# Editing a minibinder against a Fusobacteriota phosphoesterase

The target was a phosphoesterase from Fusobacteriota, possibly a single domain of it.

Target sequence: MKILFMSDSHNHFSLLVEMMEREKPERVFAMGDYTKDFEELSYLYSEIPFEIVKGNCDFWDHHFSEEKLVLLKGKRIFLTHGHLYGVKSSYDSLRQMGKNMKCDIILFGHTHREYFEKKEIILANPGAAQDGKYGILNIENTKVEIILKRL

Starting minibinder: MSRRERRRARRRREELRAIARRIAFIIFDLNQLAKQNPEYAEELQRIISYLRQIARILYDEMERL

Here is the predicted structure of the unmutated complex.
């Protein structure tokens, strides 16, 4: 299963379409800023399931939750923008939450910086979609691969 | 930019967004048609791809306003 994950589009909708056309994913995970961009993208790709969570700039959008736990292919995948866990200062709060919820994978954004770490829990940030940055999550049975990419 | 110019730009963006959403409805219908008619699915997916590029152009224009 090929999943495209994105964050921090900040009104750069055209780049999101380019990512979708390049990668042709089976699912999309979107970590906010701006939820309106990802929502409009979901209308344009109505055959593809989207999971969208709010960023710090999306506080007014009552349609989407702040965070989401996705159960997929035997994996517990936590989606958060990261701002509620202080990810600009440290990943400690985010790691602890992941342990408490027994997450396998945490996808986040907010920092606009690509990040990947693989320990007991995989942490990944695709960077900002407004900068042409995104990630691919491949799940085959119990095997997980994360690829951070740029247009 | 004057208050009047900002109102015109907002109105134009709303018009373009409405057209882009109509394109999304057409894509939804074409996806349903492709499911019902597998023999045309490849051709219909090609048409859908073009419609997505047209929608992308409309969003680029909205961004310029």
């Amino acid at each position: 299963m090929k999943i495209l994950f994105m964050s921090d589009s900040h009104n750069h909708f055209s780049l999101l379409v380019e990512m979708m056309e390049r990668e042709k994913p089976e699912r999309v995970f979107a970590m906010g800023d701006y939820t309106k961009d990802f929502e409009e993208l979901s209308y344009l790709y109505s055959e593809i399931p989207f999971e969208i969570v709010k960023g710090n700039c999306d506080f007014w959008d009552h349609h989407f939750s702040e965070e989401k736990l996705v159960l997929l292919k035997g994996k517990r995948i936590f989606l958060t923008h990261g701002h509620l866990y202080g990810v600009k200062s440290s990943y400690d709060s985010l790691r602890q939450m992941g342990k408490n919820m027994k997450c396998d994978i945490i996808l986040f954004g907010h920092t606009h910086r690509e990040y990947f770490e693989k320990k007991e829990i995989i942490l990944a940030n695709p960077g900002a979609a407004q900068d042409g940055k995104y990630g691919i999550l491949n799940i085959e049975n119990t095997k997980v691969e994360i690829i951070l990419k740029r247009l | 930019m004057s208050r009047r110019e900002r109102r015109r730009a907002r109105r134009r963006r709303e018009e373009l967004r409405a057209i882009a959403r109509r394109i999304a409805f057409i894509i939804f219908d074409l996806n349903q048609l492709a499911k019902q008619n597998p023999e045309y699915a490849e051709e219909l997916q090609r048409i859908i791809s073009y419609l997505r590029q047209i929608a992308r152009i409309l969003y680029d224009e909205m961004e310029r306003l």

All structures and effects on binding described here were computed, and none was checked by experiment.

## Around target Phe13, Glu40 and Glu47

The first variant, p.Asn31Ile + p.Tyr59Gln, was far less likely to bind than the starting design, by the model. Binder Asn31, on helix 1, had hydrogen-bonded to target Glu47, while Tyr59, on helix 2, had rested against target Phe13 and hydrogen-bonded to target Glu40. An isoleucine side chain cannot hydrogen-bond and glutamine has no ring, so either edit could have hurt. The variant could not be placed reliably on the target.

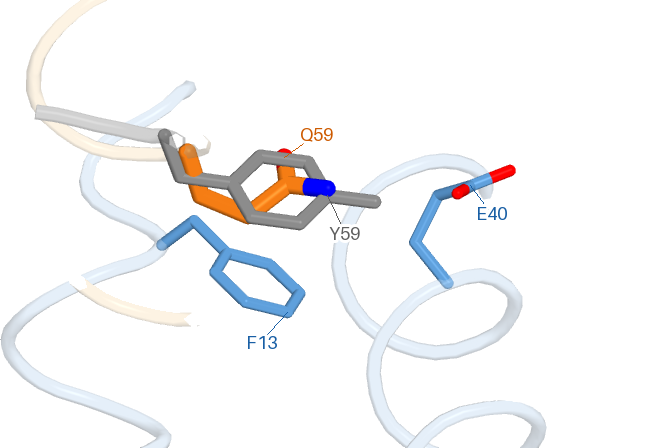
The p.Tyr59Gln edit near target Phe13 and Glu40, with the variant overlaid on the earlier pose; close-ups show old side chains in gray, new ones in orange and target residues in blue. Here and below, any dashes link polar atoms that lie close in one sampled model; the text follows the consensus of the predictions, so the two can differ.

With p.Phe25Met + p.Tyr50Phe, predicted binding stayed about level, and the starting design remained the parent sequence. Neither binder position held a consistent contact with the target before or after, which probably explained the tolerance.

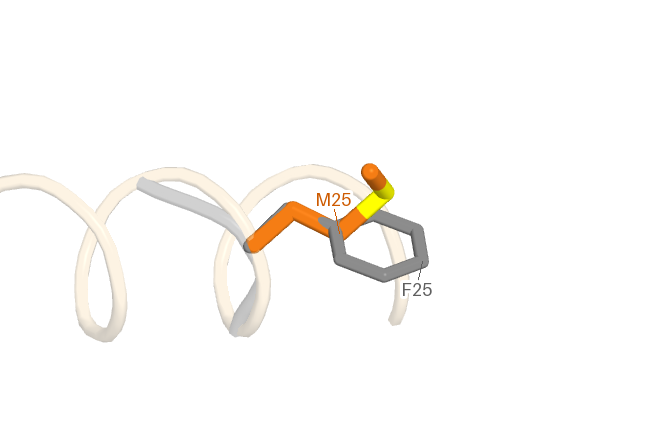
The p.Phe25Met edit, with no target residue near enough to draw.

The pair p.Ala24Arg + p.Glu63Gln made a much poorer predicted binder. Binder Ala24 had sat against target Tyr43, whereas Glu63, late in helix 2, had only grazed target Asn11 and His12. No dependable complex emerged. A long arginine may have crowded a space that suited a methyl group, although the lost charge at position 63 could also have mattered.

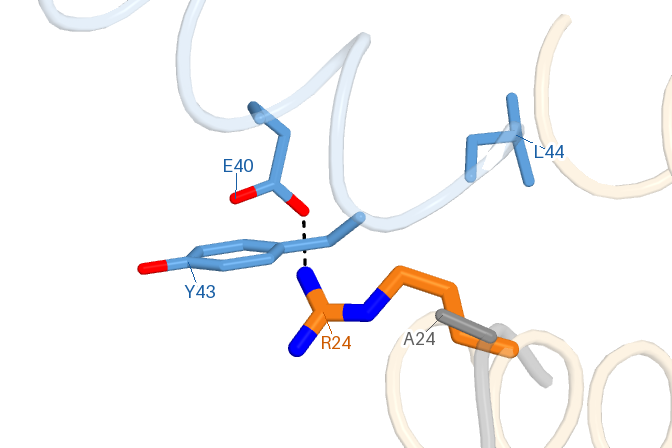
The p.Ala24Arg edit beside target Glu40, Tyr43 and Leu44.

On its own, p.Arg17Asn left the design far less likely to bind, by the model, and its position on the target became uncertain. Binder Arg17, on helix 1, had merely brushed target Glu40, too little contact to explain the drop. Perhaps its positive charge mattered near this acidic surface, or asparagine, a weak helix former, unsettled the helix.

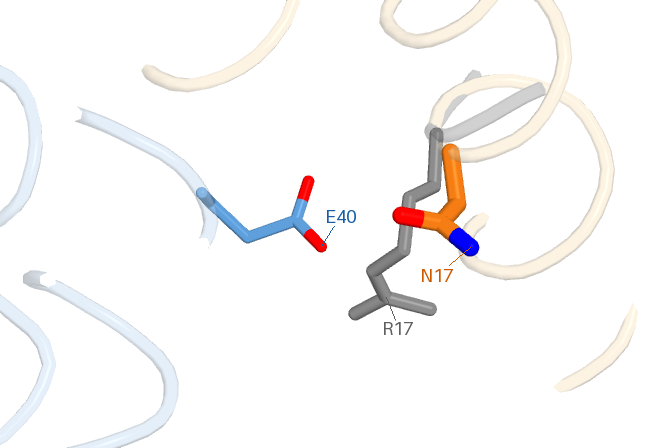
The p.Arg17Asn edit near target Glu40, overlaid on the earlier pose.

## Along binder helix 2

A much poorer predicted binder came from p.Arg52Gln + p.Arg56Lys. Binder Arg52 had lain against target Leu44 and Tyr45, hydrogen-bonded to the Leu44 backbone and formed a salt bridge with target Glu47. Binder Arg56 had covered target Ser14, Val17 and Glu18, pairing with the last. Glutamine lacks arginine's charge, and lysine lacks its broad hydrogen-bonding head. With both changed and no trustworthy placement, their effects could not be separated.

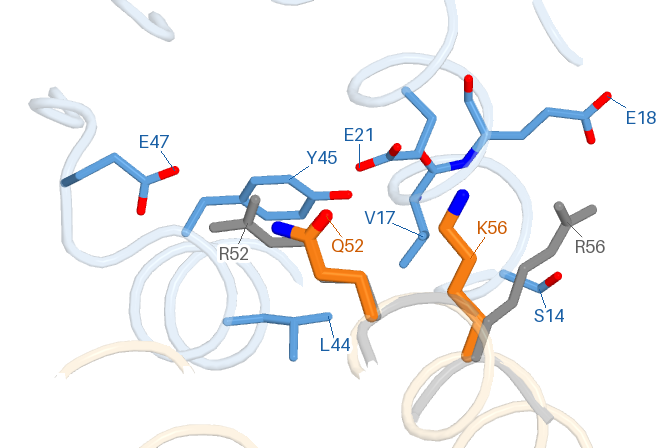
The p.Arg52Gln and p.Arg56Lys edits among target Val17, Glu18, Leu44, Tyr45 and Glu47, overlaid on the earlier pose.

The edit p.Tyr59Phe gave a roughly equivalent predicted binder and was not kept. Removing the hydroxyl cost the hydrogen bond to target Glu40, but the ring still met target Phe13 and Glu40. This suggested that the aromatic surface mattered more than the hydrogen bond.

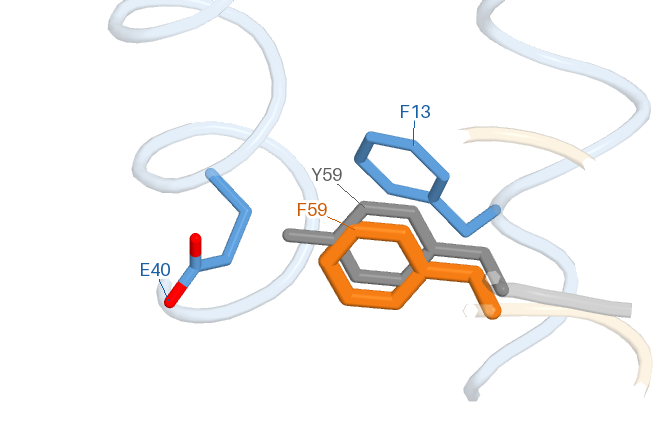
The p.Tyr59Phe edit between target Phe13 and Glu40.

By the model, p.Arg52His was far less likely to bind, and it yielded no credible arrangement of the chains. This time the effect belonged to binder position 52 alone. Histidine is shorter and usually neutral, so it probably could not reach the target Leu44 backbone while also pairing with target Glu47.

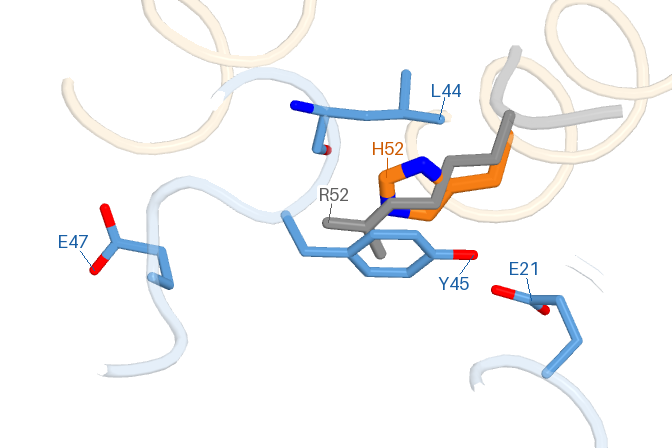
The p.Arg52His edit near target Glu21, Leu44, Tyr45 and Glu47.

The variant p.Ser49Tyr was a better predicted binder and became the parent sequence. Binder Ser49 had hardly reached target Glu21, whereas the tyrosine lay against it. Binder Arg56 lost its close packing with target Glu18 but kept the salt bridge. The larger side chain plausibly helped by covering more surface at the edge of the interface.

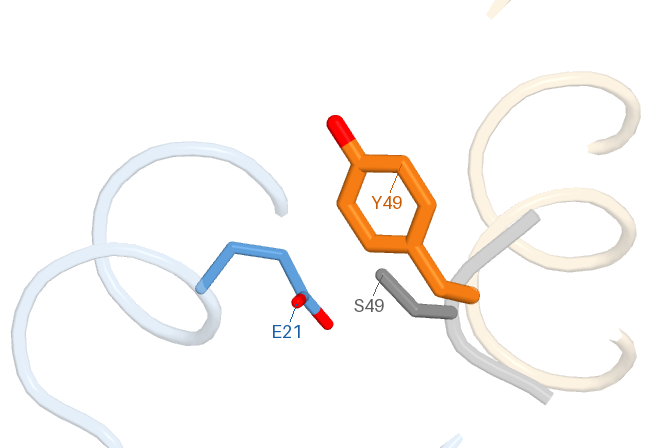
The p.Ser49Tyr edit beside target Glu21.

Adding p.Gln53Ala + p.Arg56Ile made binding less likely, by the model. Binder position 53 gave up its faint contact with target Val17 and Glu21. Ile56 touched both, but could not reproduce the arginine's salt bridge to target Glu18 or its hydrogen bond to the target Ser14 backbone. The binder shifted, gaining helix 1 contacts, including an Arg17 salt bridge to target Glu40, while its Tyr49 left target Glu21 and its Ala55 left target Leu44. The gains apparently did not cover the losses.

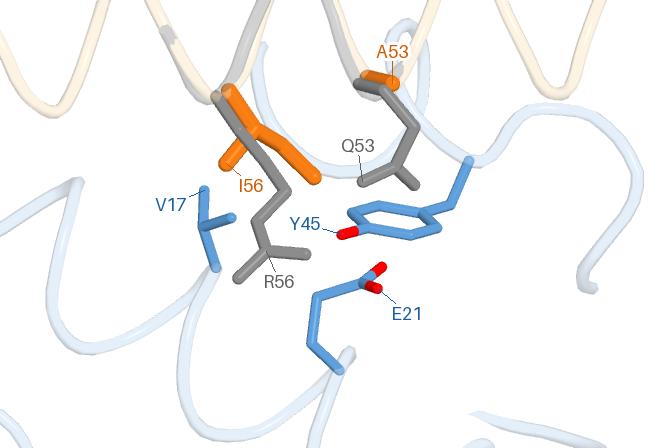
The p.Arg56Ile and p.Gln53Ala edits near target Val17, Glu21 and Tyr45, with the old binder overlaid on the new pose.

The single edit p.Ala55Gln produced a much poorer predicted binder with no settled position on the target. Binder Ala55 had nestled against target Leu44. A longer, polar side chain was probably both too large and chemically mismatched for that close hydrophobic contact.

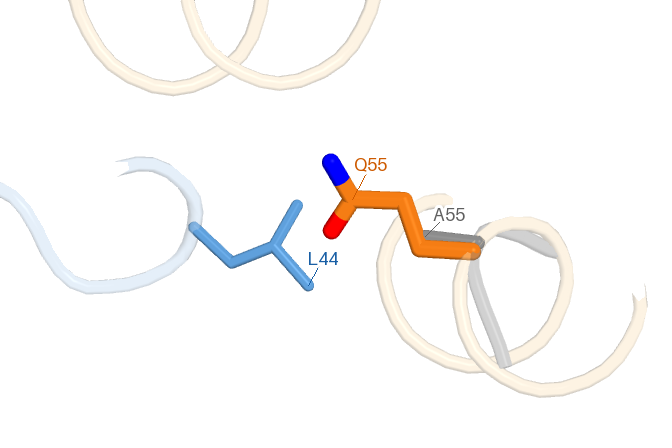
The p.Ala55Gln edit at target Leu44, overlaid on the earlier pose.

## Target Tyr43 and the stretch from Asn11 to Ser14

With p.Ala24Gly + p.Phe25Leu, the design was more likely to bind, by the model, and both edits entered the parent sequence. Gly24 only skimmed target Tyr43 and Leu44, while Leu25 took up a contact with Tyr43 that Phe25 had lacked. Binder Arg17 now formed salt bridges with target Asp37 and Glu40 and hydrogen-bonded to target Asn11.

Some contacts disappeared, including those of binder Arg21 with target Tyr43 and binder Tyr49 with target Glu21. Losing the methyl group may have let helix 1 settle differently, but neither edit was tried alone.

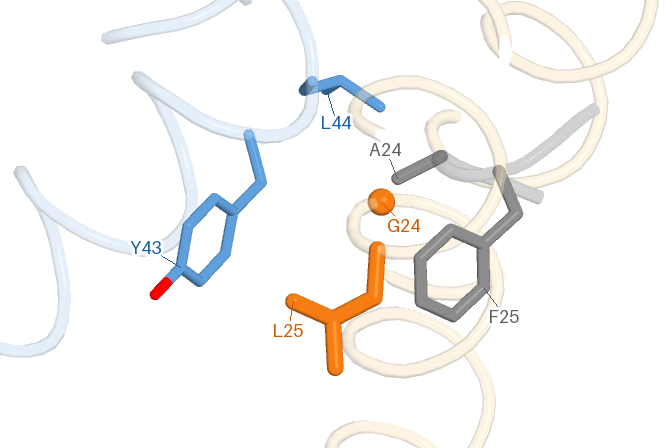
The p.Ala24Gly and p.Phe25Leu edits beside target Tyr43 and Leu44.

The variant p.Arg17Gln + p.Glu63His was a far poorer predicted binder. Neutral Gln17 lost the arginine's salt bridges and hydrogen bond, retaining just a glancing contact with target Glu40. In the parent sequence, binder Glu63 had hydrogen-bonded to target Ser14 and to the backbone of target Phe13 and Ser14; His63 instead leaned on target Asn11. Binder Leu25 also left target Tyr43. Both edits removed polar anchors, so either or both could have been responsible.

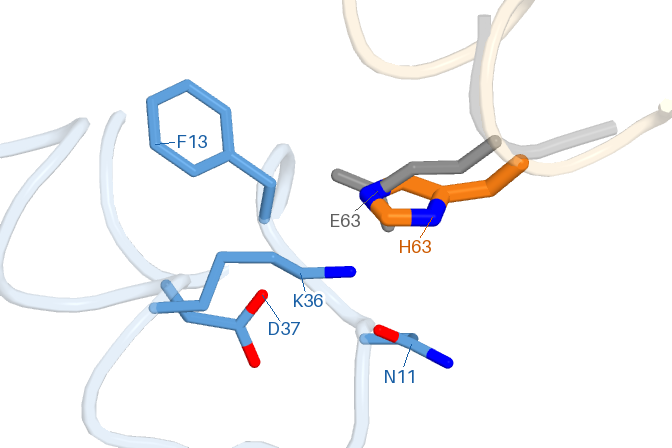
The p.Glu63His edit with target Asn11, Phe13, Lys36 and Asp37, the old binder overlaid on the new pose.

For p.Tyr59Glu + p.Glu63Thr, the modelled likelihood of binding fell sharply, and no reliable complex was found. Glu59 replaced the binder ring beside target Phe13 with a negative charge that might have repelled target Glu40. Thr63 was probably too short to maintain the glutamate's backbone hydrogen bonds. Again, the edits could not be judged separately.

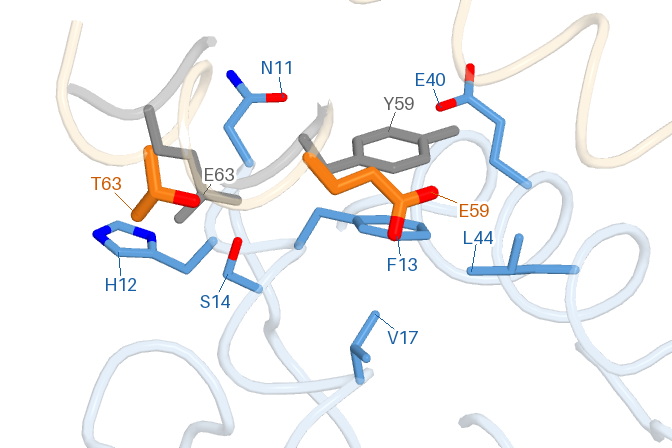
The p.Tyr59Glu and p.Glu63Thr edits near target Phe13, Ser14, Glu40 and Leu44, overlaid on the earlier pose.

Shortening binder residue 63 with p.Glu63Asp gave a poorer predicted binder. Aspartate kept a hydrogen bond to target Ser14 but lost those to the Phe13 and Ser14 backbone. The hydrogen bonds from binder Tyr59 to target Glu40 and binder Asp60 to target Ser14 also vanished. Because the charge was unchanged, reach seemed to matter here.

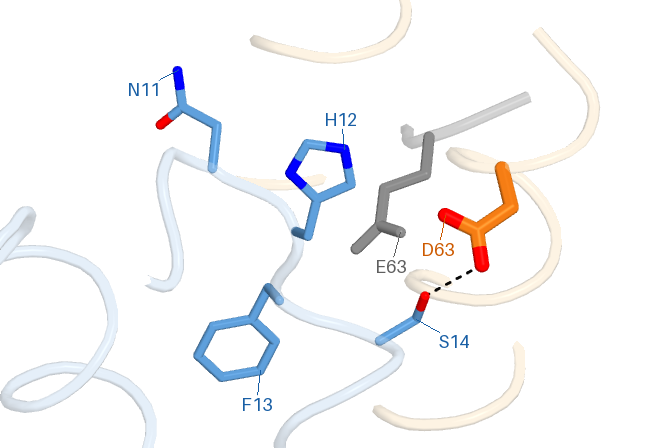
The p.Glu63Asp edit beside target Asn11, His12, Phe13 and Ser14.

## Target Glu39 to Ser46, and the rim at Ser14

After p.Arg21Tyr, the design was much less likely to bind, by the model. Binder Arg21, on helix 1, had formed salt bridges with target Glu39 and Glu40. Tyrosine rested against Glu40 and Tyr43 but offered no charge, and binder Tyr59 lost its hydrogen bond to Glu40. Aromatic contact appeared to be a poor exchange for a positive charge beside these glutamates.

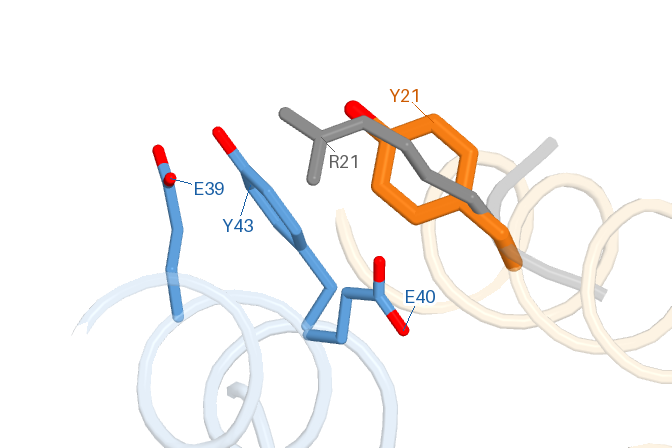
The p.Arg21Tyr edit among target Glu39, Glu40 and Tyr43.

The isomer swap p.Leu25Ile resulted in a far poorer predicted binder. Isoleucine scarcely reached target Tyr43, and binder Arg21 lost its salt bridge to target Glu39. Isoleucine branches next to the backbone, which may have suited this helical site badly, but the contacts did not fully explain so large an effect.

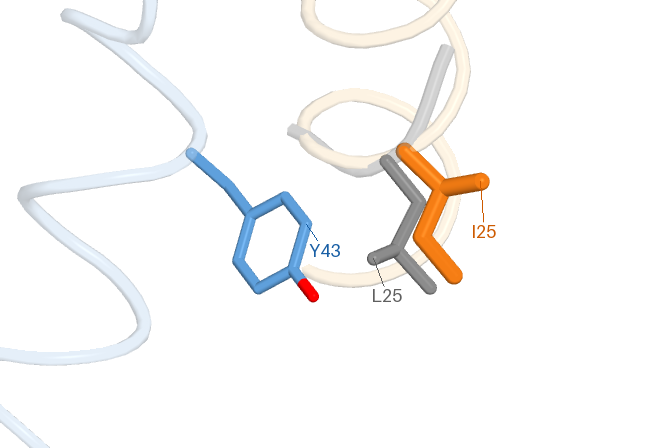
The p.Leu25Ile edit beside target Tyr43.

Together, p.Arg46Glu + p.Asp60Ala made the design more likely to bind, by the model, and were carried into the parent sequence. Binder position 46, on helix 2, had no lasting target contact in either form. Ala60 gave up the aspartate's hydrogen bond to target Ser14 and remained only loosely in touch. The contacts therefore did not explain the gain. Alanine's preference for helices, or the rearranged charges, might have contributed.

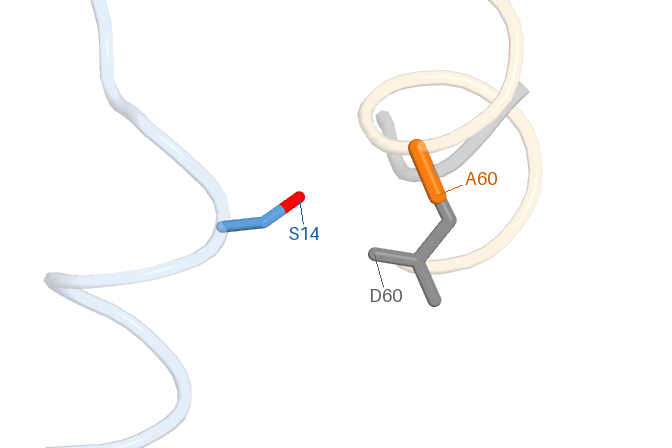
The p.Asp60Ala edit near target Ser14.

Trimming binder residue 25 with p.Leu25Ala yielded a poorer predicted binder. Alanine no longer reached target Tyr43, although binder Phe28 picked up a contact there, and binder Arg21 again lost target Glu39. The decline was milder than with isoleucine in the previous parent sequence, suggesting that shape mattered at this site as well as size.

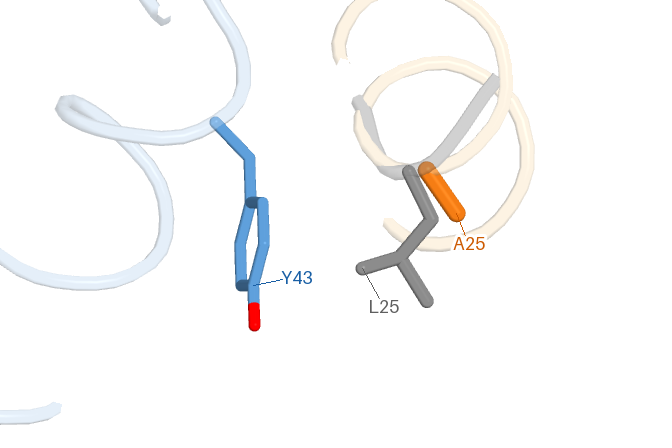
The p.Leu25Ala edit near target Tyr43.

The variant p.Ile27Val + p.Phe28Gln was about as likely to bind as the parent sequence, by the model, and was not adopted. On helix 1, Val27 preserved the contact with target Leu44. Gln28 stayed against target Ser46 and added target Tyr43, which binder Arg21 also reached. Those preserved contacts may have explained the tolerance.

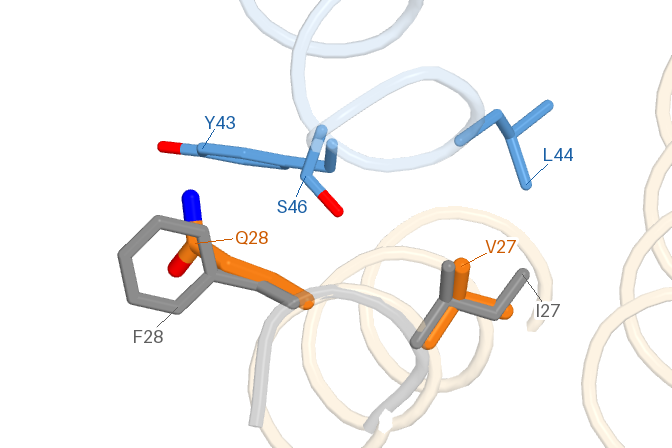
The p.Ile27Val and p.Phe28Gln edits beside target Tyr43, Leu44 and Ser46.

## The interface as a whole

The best design carried p.Ala24Gly + p.Phe25Leu + p.Arg46Glu + p.Ser49Tyr + p.Asp60Ala. It was a far better predicted binder than the starting design, with a confidently modelled interface.

Final sequence: MSRRERRRARRRREELRAIARRIGLIIFDLNQLAKQNPEYAEELQEIIYYLRQIARILYAEMERL

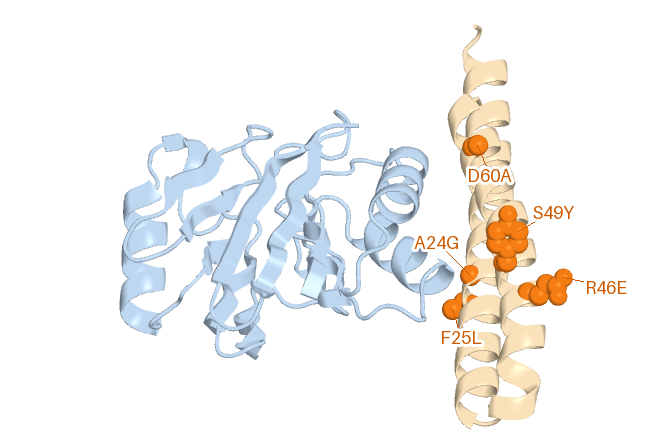
The final complex, with the target in pale blue, the binder in pale orange and side chains that differed from the start as orange spheres.

The predictions favored arginines at binder positions 17 and 21, facing the acidic patch of target Asp37, Glu39 and Glu40, and at position 52, spanning the target Leu44 backbone and Glu47. Asn31 added hydrogen bonds to target Ser46 and Glu47. Glutamate at 63 suited the backbone of target Phe13 and Ser14 better than the shorter aspartate.

Around target Tyr43 and Leu44, the predictions favored a close fit: glycine at binder position 24 together with leucine at 25, isoleucine or valine at 27, and alanine at 55. Position 59 accepted either tyrosine or phenylalanine against target Phe13. Tyrosine was preferred to serine at 49, although its contact with target Glu21 did not persist. Arg56 stayed against target Val17, but was only ever replaced alongside another edit.

The predictions argued against neutral replacements for the arginines at 17, 21 and 52, a larger polar residue at 55, isoleucine or alanine at 25, and shortening the glutamate at 63. More tentatively, since those edits came in pairs, they also disfavored bulk at 24 and loss of the ring at 59.